# Design review of an antibody Fv against VapB2

The target was the antitoxin VapB2 from Mycobacterium tuberculosis.

Target sequence: MSDVLIRDIPDDVLASLDAIAARLGLSRTEYIRRRLAQDAQTARVTVTAADLRRLRGAVAGLGDPELMRQAWR

Starting Fv, with heavy (HC) and light (LC) chains each numbered sequentially: VH: QVQLVQSGAEVKKPGASVKVSCKASGYTFTDALMHWVRQAPGQGLEWIGYISIKRGYTYYNQKFKNRVTMTRDTSTSTAYMELSRLRSEDTAVYYCARQKITDGPEGTMDIIWGQGTTLTVSS VL: DIQMTQSPSSLSASVGDRVTITCKASQSVYDILLNFLNWYQQKPGKAPKLLIYAASNLQSGVPSRFSGSGSGTDFTLTISPVQAEDFATYYCQQNGFEPITFGAGTKLELK

In silico complex, binder last:
Amino acid sequence: MSDVLIRDIPDDVLASLDAIAARLGLSRTEYIRRRLAQDAQTARVTVTAADLRRLRGAVAGLGDPELMRQAWR
Amino acid sequence: QVQLVQSGAEVKKPGASVKVSCKASGYTFTDALMHWVRQAPGQGLEWIGYISIKRGYTYYNQKFKNRVTMTRDTSTSTAYMELSRLRSEDTAVYYCARQKITDGPEGTMDIIWGQGTTLTVSS
Amino acid sequence: DIQMTQSPSSLSASVGDRVTITCKASQSVYDILLNFLNWYQQKPGKAPKLLIYAASNLQSGVPSRFSGSGSGTDFTLTISPVQAEDFATYYCQQNGFEPITFGAGTKLELK
Repeated sequence: MSDVLIRDIPDDVLASLDAIAARLGLSRTEYIRRRLAQDAQTARVTVTAADLRRLRGAVAGLGDPELMRQAWR
Repeated sequence: QVQLVQSGAEVKKPGASVKVSCKASGYTFTDALMHWVRQAPGQGLEWIGYISIKRGYTYYNQKFKNRVTMTRDTSTSTAYMELSRLRSEDTAVYYCARQKITDGPEGTMDIIWGQGTTLTVSS
Repeated sequence: DIQMTQSPSSLSASVGDRVTITCKASQSVYDILLNFLNWYQQKPGKAPKLLIYAASNLQSGVPSRFSGSGSGTDFTLTISPVQAEDFATYYCQQNGFEPITFGAGTKLELK
């Protein structure tokens, strides 16, 4: 399992993702993970398995400044 | 334990407005969606919309978009739904329902319903 | 809008019976590898109570005699064995797409 840190997401985008996830009965992390998995399965998205696994952890590391700095070295 | 207590029954004339309140008791008011759902006498359930409590964003069923306003007051842990230009067809029980927003590695369907508010619209 | 068609509109059963209620969505409610179809129970004068979410997941505190199955557009709620407290109206509901929509309900009555 890999973690990915995504910086500079607008607050209103995160709020929208939280609302969508809640409507679906999912956490933000689970919604993002499932959305990325589905995008990787489509013929029109060329995302490697490594990229997908790293993105699964992106929300989990969001509140940790040390992980944010390390992710971009 | 989270509970939702709604305002009392309302009787209105056509053309009036109504504002129903939904007061949450508990510690997680802001990390939630508040849905509003109605049920006309002898009928099924109809979703009106929701408000994201923390951000104040609203999402309305298009059927109601020009007549409904959802708001909240975080200082009193209370959500509100206002319906304007009332018609007899708006006679129904109006429910609030809180759906928890979670940000852990896994989520569950965590939804709590208010007791309902009866609205009667008659001339 | 996704229309949810339940059948039957009502049925009669005895305690101990197996009951099956169906729900058909006018469009698939499958997205991100999940079926966004829920089942609610409602008794007169009470708010709805969630039984099943995501087609087949039993809500906490709901007896295991309730089960859900199906995918895409066709879904089933099964109650087996029916108990005295299960006589109520049952609604399917999709939450995968806005607007959220409910079926018209199935009334389960004592025979």

All structures and outcomes here were computed rather than measured, and real binding may differ.

## 1. LC E98W

LC Glu98, in CDR-L3, had no assignable contacts because the starting design lacked a reliable pose. Per the prediction, E98W appeared to be neutral, and the start remained the current lead. The tryptophan lay against target Ala19 and Arg23, but covering this patch of helix seemed to add little.

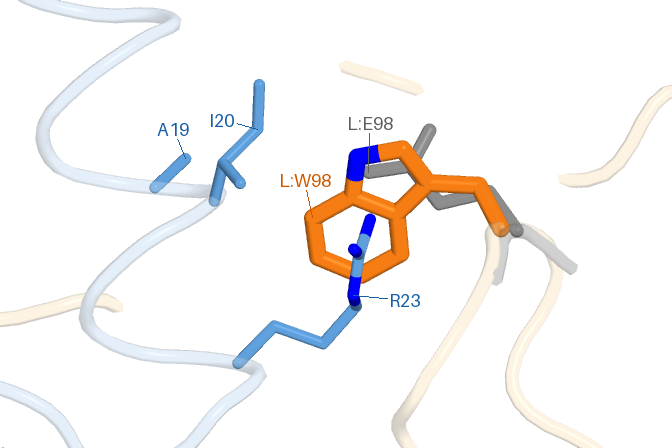
LC E98W near target Ala19, Ile20 and Arg23, with the old binder overlaid on the new pose, the old side chain gray, the new one orange and target residues blue. In every panel, a dashed line is a polar contact in that particular model; the text goes by what most predictions agree on, which may be fewer bonds.

## 2. HC D103T

HC Asp103, in CDR-H3, likewise had no dependable contacts. Taken on its own, D103T was predicted to favor binding, and this variant became the current lead. Thr103 packed against target Arg28 and made a backbone hydrogen bond to target Thr29. A small, uncharged, branched residue may have helped the loop settle there.

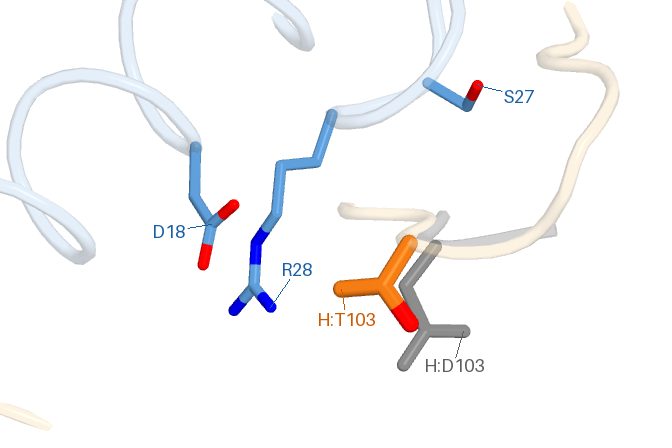
HC D103T near target Asp18, Ser27 and Arg28, with the old binder overlaid on the new pose.

## 3. HC T103D + LC G96Y + LC F97H

This variant reverted HC Thr103, the partner of target Arg28 and Thr29, and changed two CDR-L3 residues. LC Gly96 had bonded to target Arg23 through its backbone, while LC Phe97 only grazed it. As a variant of the current lead, it was a weaker predicted binder and was dropped. No reliable pose emerged. Undoing D103T was a plausible cause, though the LC mutations may have contributed.

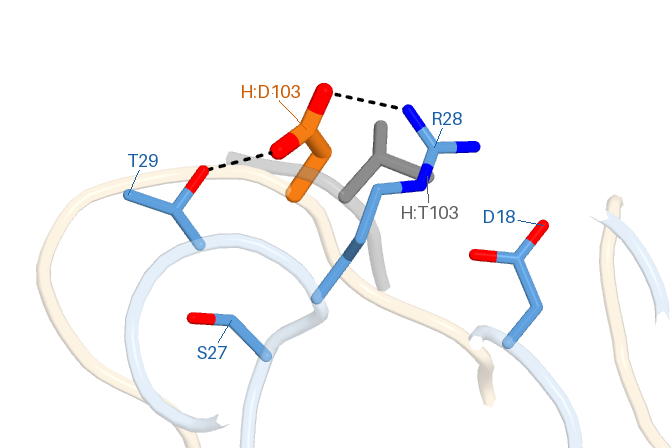
HC T103D beside target Asp18, Ser27, Arg28 and Thr29.

## 4. HC G104N

The backbone of HC Gly104, in CDR-H3, had hydrogen-bonded to target Ser27 and Thr29. In the model, G104N appeared to compromise binding, so glycine stayed. The Fv could no longer be placed with confidence. Glycine permits tight turns and close backbone approaches, either of which this loop may have needed.

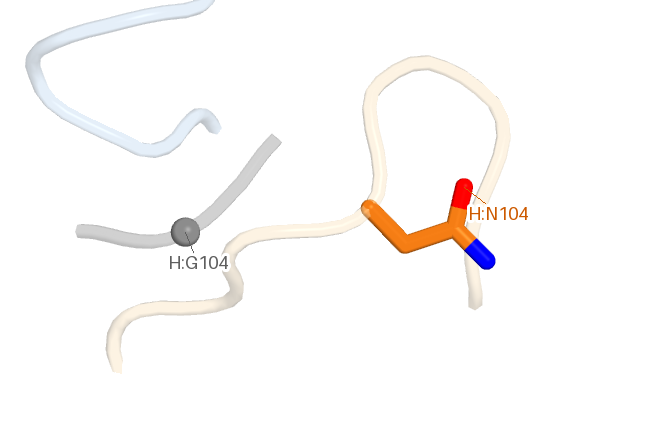
HC G104N, with the old binder overlaid on the new pose and no target residue near enough to draw.

## 5. HC K100I + HC G107L + LC I100Y

In CDR-H3, HC Lys100 had brushed target Ala22, and HC Gly107 had skimmed target Gly25, Leu26, Ser27 and Glu30. In CDR-L3, LC Ile100 had rested against target Arg23. Taken together, the mutations were predicted to disfavor binding and were discarded. The pose became uncertain. Added bulk may have crowded the loops, but no single mutation could be blamed.

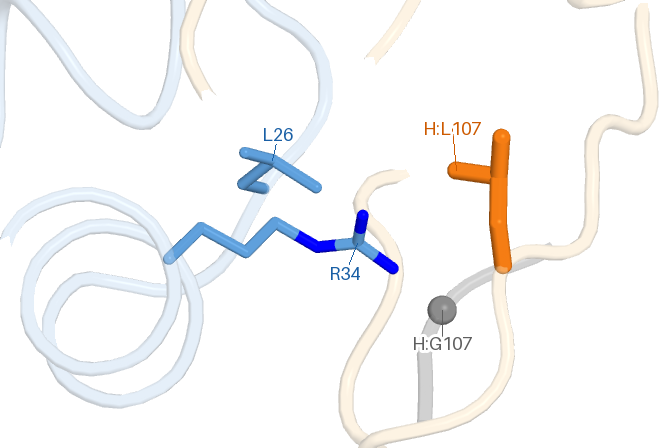
HC G107L near target Leu26 and Arg34, with the old binder overlaid on the new pose.

## 6. LC I32L

LC Ile32, in CDR-L1, had packed against target Tyr31, Arg34, Arg35 and Gln38, with backbone hydrogen bonds to Arg34 and Gln38. As a variant of the current lead, I32L was a stronger predicted binder and replaced it.

Leucine kept the same contacts. Elsewhere, HC Tyr57 lost a hydrogen bond to target Asp12, and LC Asp31 lost a salt bridge to target Arg35. The contacts therefore did not explain the gain, although moving the side-chain branch away from the backbone may have eased the fit against the helix.

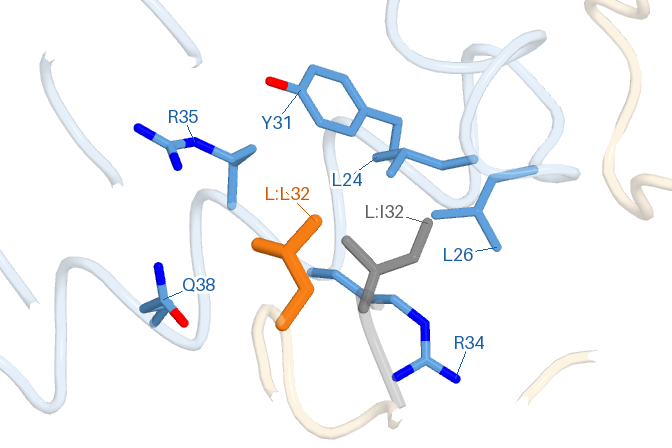
LC I32L among target Leu24, Leu26, Tyr31, Arg34, Arg35 and Gln38.

## 7. HC T102P

HC Thr102, in CDR-H3, had shared a backbone-to-backbone hydrogen bond with target Arg28. Per the prediction, T102P appeared to compromise binding, and the current lead stood.

The pose shifted, setting proline against target Ala22, Gly25, Leu26 and Ser27, and HC Tyr57 against target Asp12 and Ala15. HC Gln99 lost its packing with target Ala22 and Arg23, as did HC Ile101 with target Asp18. Proline stiffens a loop and has no backbone NH, and in this setting its new contacts apparently did not repay the lost bond and packing.

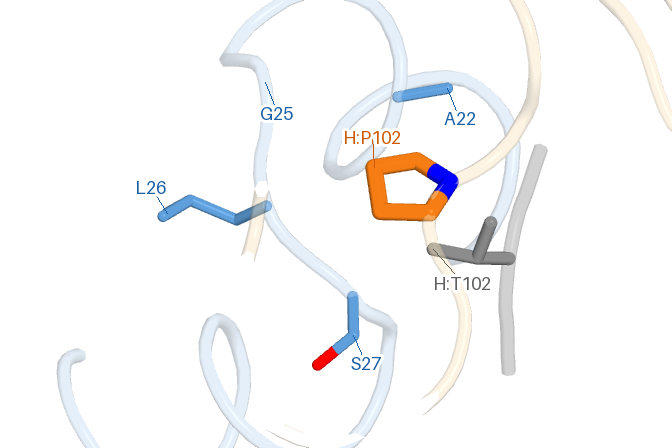
HC T102P beside target Ala22, Gly25, Leu26 and Ser27.

## 8. LC N95I

LC Asn95, in CDR-L3, had hydrogen-bonded to target Arg23 through both backbone and side chain. Taken on its own, N95I was predicted to disfavor binding, leaving the current lead unchanged.

Isoleucine kept the backbone bond and packed against target Leu24, while HC Tyr50 and Tyr57 gained contacts. However, the side-chain bond disappeared, as did the bond from LC Gly96 to target Arg23. Those polar losses probably outweighed the added packing here.

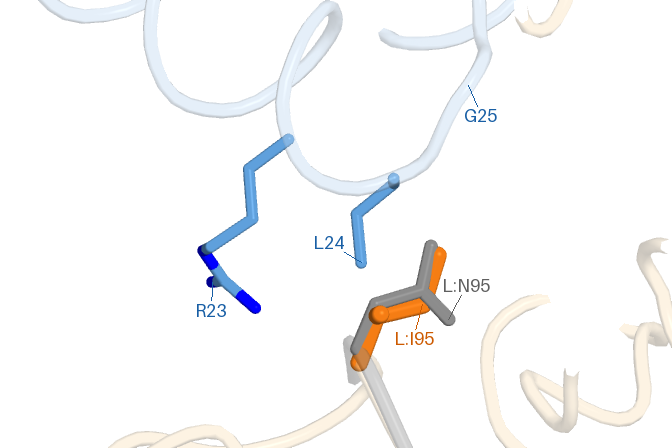
LC N95I beside target Arg23, Leu24 and Gly25.

## 9. LC L34Y

LC Leu34, in CDR-L1, had leaned on target Arg34. As a variant of the current lead, L34Y was a far weaker predicted binder and was rejected. No dependable pose remained, suggesting that a space suited to leucine could not take a longer, rigid aromatic side chain.

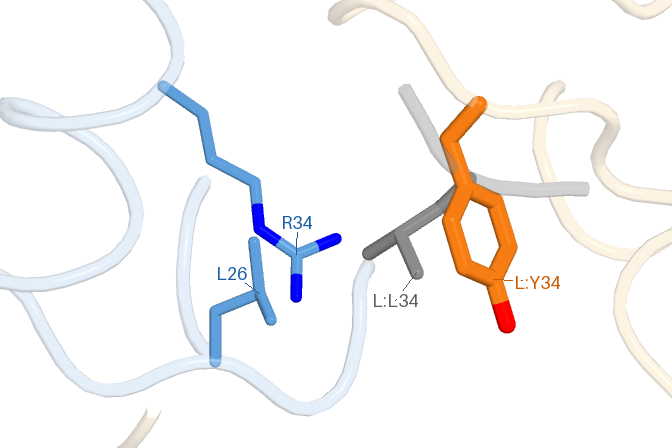
LC L34Y beside target Leu26 and Arg34.

## 10. HC T102W + LC Q27Y + LC L34W

HC Thr102 had bonded to the backbone of target Arg28, LC Gln27 in CDR-L1 had no consistent partner, and LC Leu34 had contacted target Arg34. In the model, the set appeared to compromise binding severely and was dropped. The complex had no trustworthy pose. An aromatic at LC position 34 was again suspect, though this variant did not isolate it.

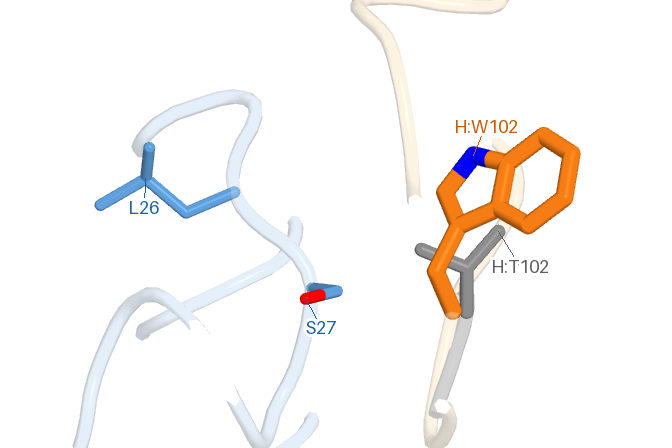
HC T102W beside target Leu26 and Ser27.

## 11. HC Y57N + HC P105H + LC G96Y

HC Tyr57, in CDR-H2, had no stable contact in the current lead. HC Pro105, in CDR-H3, had grazed target Ser27, Thr29, Glu30 and Arg33, and the LC Gly96 backbone had bonded to target Arg23. Taken together, the mutations were predicted to be binding-neutral and were not kept.

In a shifted pose, Asn57 met target Ala15, while His105 packed against target Glu30 and made a backbone bond to Arg34. HC Arg55 gained a salt bridge to target Asp18, but HC Gln99, Ile101 and Thr102 lost contacts, perhaps cancelling the gains. LC Tyr96 retained the backbone bond, which evidently did not require glycine.

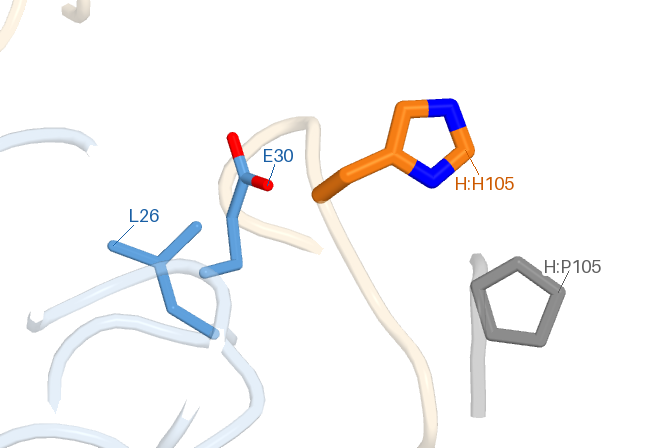
HC P105H near target Leu26 and Glu30, with the old binder overlaid on the new pose.

## 12. HC P105N

HC Pro105, in light contact with target Ser27, Thr29, Glu30 and Arg33, was next changed alone. As a variant of the current lead, P105N was predicted to bind about equally well and was not adopted. Asparagine skimmed the same residues, consistent with a tolerant edge position. HC Tyr57 gained bonds to the backbone of target Ala15 and Ser16, while HC Gly107 lost its bond to target Glu30.

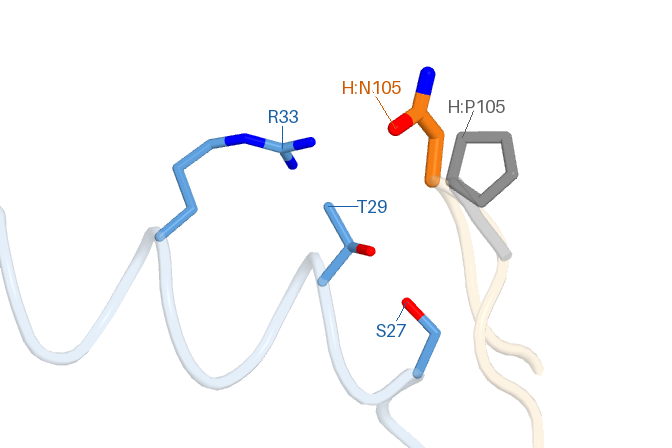
HC P105N beside target Ser27, Thr29 and Arg33.

## 13. HC E106T + LC L33G + LC F36Y

HC Glu106, in CDR-H3, had brushed target Ser27 and Glu30. In CDR-L1, LC Leu33 had just reached target Arg34, and LC Phe36 had packed against target Leu24. Per the prediction, the set appeared to be neutral, and the current lead stood.

Thr106 and Gly33 remained marginal, and Tyr36 still covered target Leu24, while other contacts came and went. Trimming peripheral side chains and conserving the aromatic ring probably left the essential packing intact.

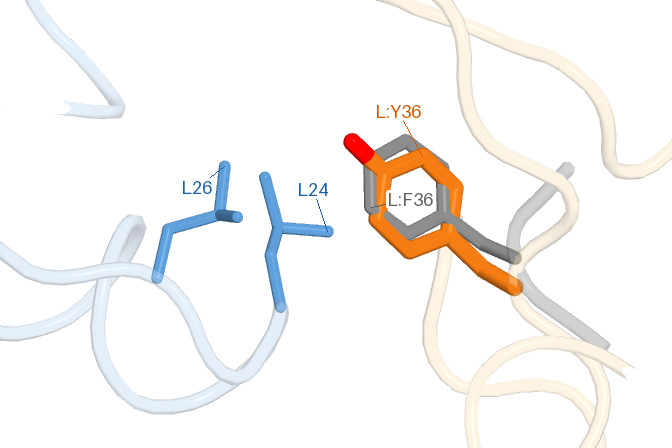
LC F36Y beside target Leu24 and Leu26.

## 14. HC R55Y + HC G107P + LC N95T

HC Arg55, in CDR-H2, had rested on target Ala15, the HC Gly107 backbone had bonded to target Glu30, and LC Asn95 had bonded to target Arg23. Taken as a set, the mutations were predicted to be binding-neutral and were not carried forward.

The pose moved. Tyr55 packed against target Ala15 and Asp18 and hydrogen-bonded to the latter, Pro107 met target Leu26, and Thr95 kept only the backbone bond to target Arg23. Packing lost by HC Leu33 and Gln99 may have offset the gains.

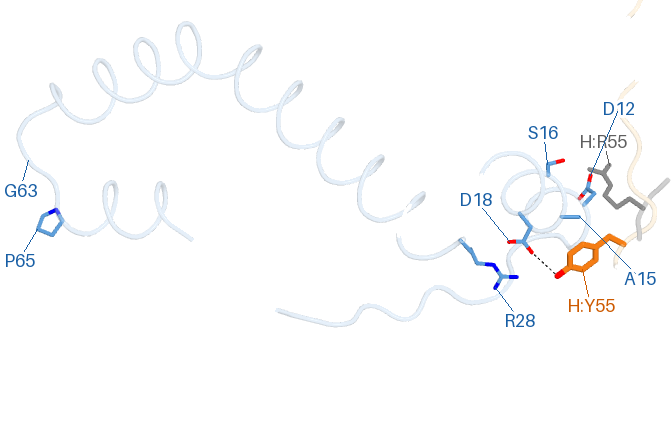
HC R55Y with nearby target residues, including Asp12, Ala15, Ser16, Asp18 and Arg28.

## 15. HC T102P + HC G107I + LC N95I

HC Thr102, HC Gly107 and LC Asn95 had hydrogen-bonded to target Arg28, Glu30 and Arg23, respectively. As a variant of the current lead, the combination was a stronger predicted binder and took its place.

In a shifted pose, Pro102 and Ile107 both packed against target Gly25 and Leu26, with Pro102 also reaching Ala22. Ile95 covered target Leu24 and kept its backbone bond to Arg23. HC Arg55 gained a salt bridge to target Asp18, while HC Thr103 lost its packing against target Arg28.

T102P and N95I had each been unfavorable alone, so the three nonpolar residues may have worked as a joint patch around the target loop. G107I was never tested alone and could not be given sole credit.

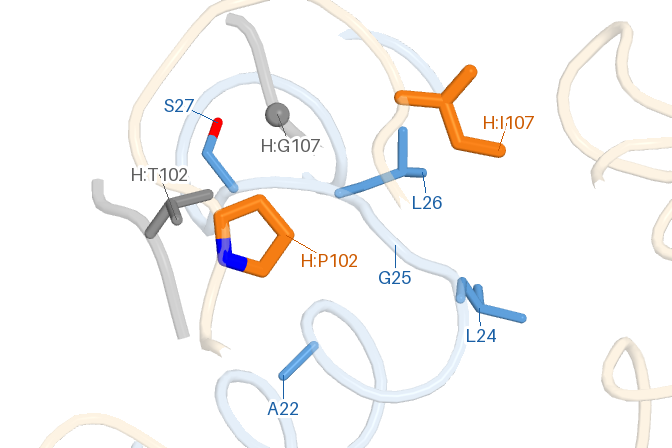
HC T102P + HC G107I near target Ala22, Leu24, Gly25, Leu26 and Ser27, with the old binder overlaid on the new pose.

## The final design and what the predictions favored

Variant 15 was the best overall, carrying HC T102P + HC D103T + HC G107I + LC I32L + LC N95I. It was predicted to bind far better than the start, with moderate confidence in the modelled interface.

Final sequence: VH: QVQLVQSGAEVKKPGASVKVSCKASGYTFTDALMHWVRQAPGQGLEWIGYISIKRGYTYYNQKFKNRVTMTRDTSTSTAYMELSRLRSEDTAVYYCARQKIPTGPEITMDIIWGQGTTLTVSS VL: DIQMTQSPSSLSASVGDRVTITCKASQSVYDLLLNFLNWYQQKPGKAPKLLIYAASNLQSGVPSRFSGSGSGTDFTLTISPVQAEDFATYYCQQIGFEPITFGAGTKLELK

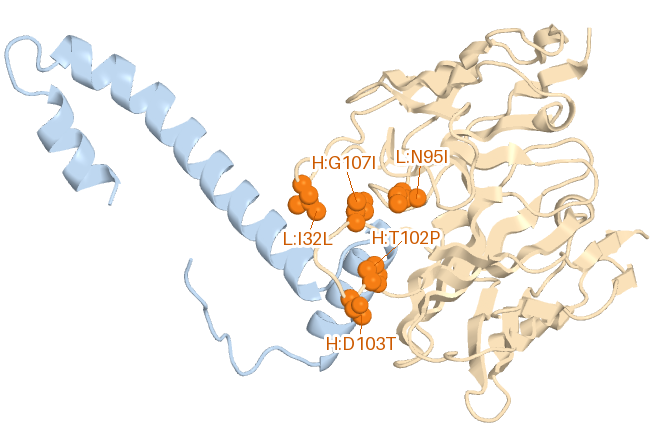
The final complex, with the target pale blue, the binder pale orange and side chains that differ from the start as orange spheres.

The predictions favored nonpolar cover over target Leu24, Gly25 and Leu26, where a helix ran into a loop. HC Pro102, HC Ile107 and LC Ile95 supplied it as a group, beside an aromatic ring at LC position 36. The backbones of HC Gly104 and Thr108 bonded to target Ser27 and Gly25, and threonine was preferred to aspartate at HC position 103.

On the preceding helix, HC Leu33, Tyr50, Tyr57 and Ile101 offered aliphatic or aromatic surface to the face formed by target Ala15, Ala19 and Ala22. HC Arg55 paired with target Asp18, although it sat near the like charge of target Arg28. Target Arg23 was a hub, taking a salt bridge from LC Glu98, packing from LC Ile100, and hydrogen bonds from HC Gln99 and the backbones of LC Ile95 and Gly96.

On the following helix, the predictions favored leucine at LC positions 32 and 34, around target Arg34, with LC Asp31 pairing with target Arg35. They argued against aromatics at LC position 34, asparagine in place of HC Gly104, and introducing HC Pro102 or LC Ile95 singly. Trading hydrogen bonds for packing at those last two positions paid off only when both changed together with HC G107I.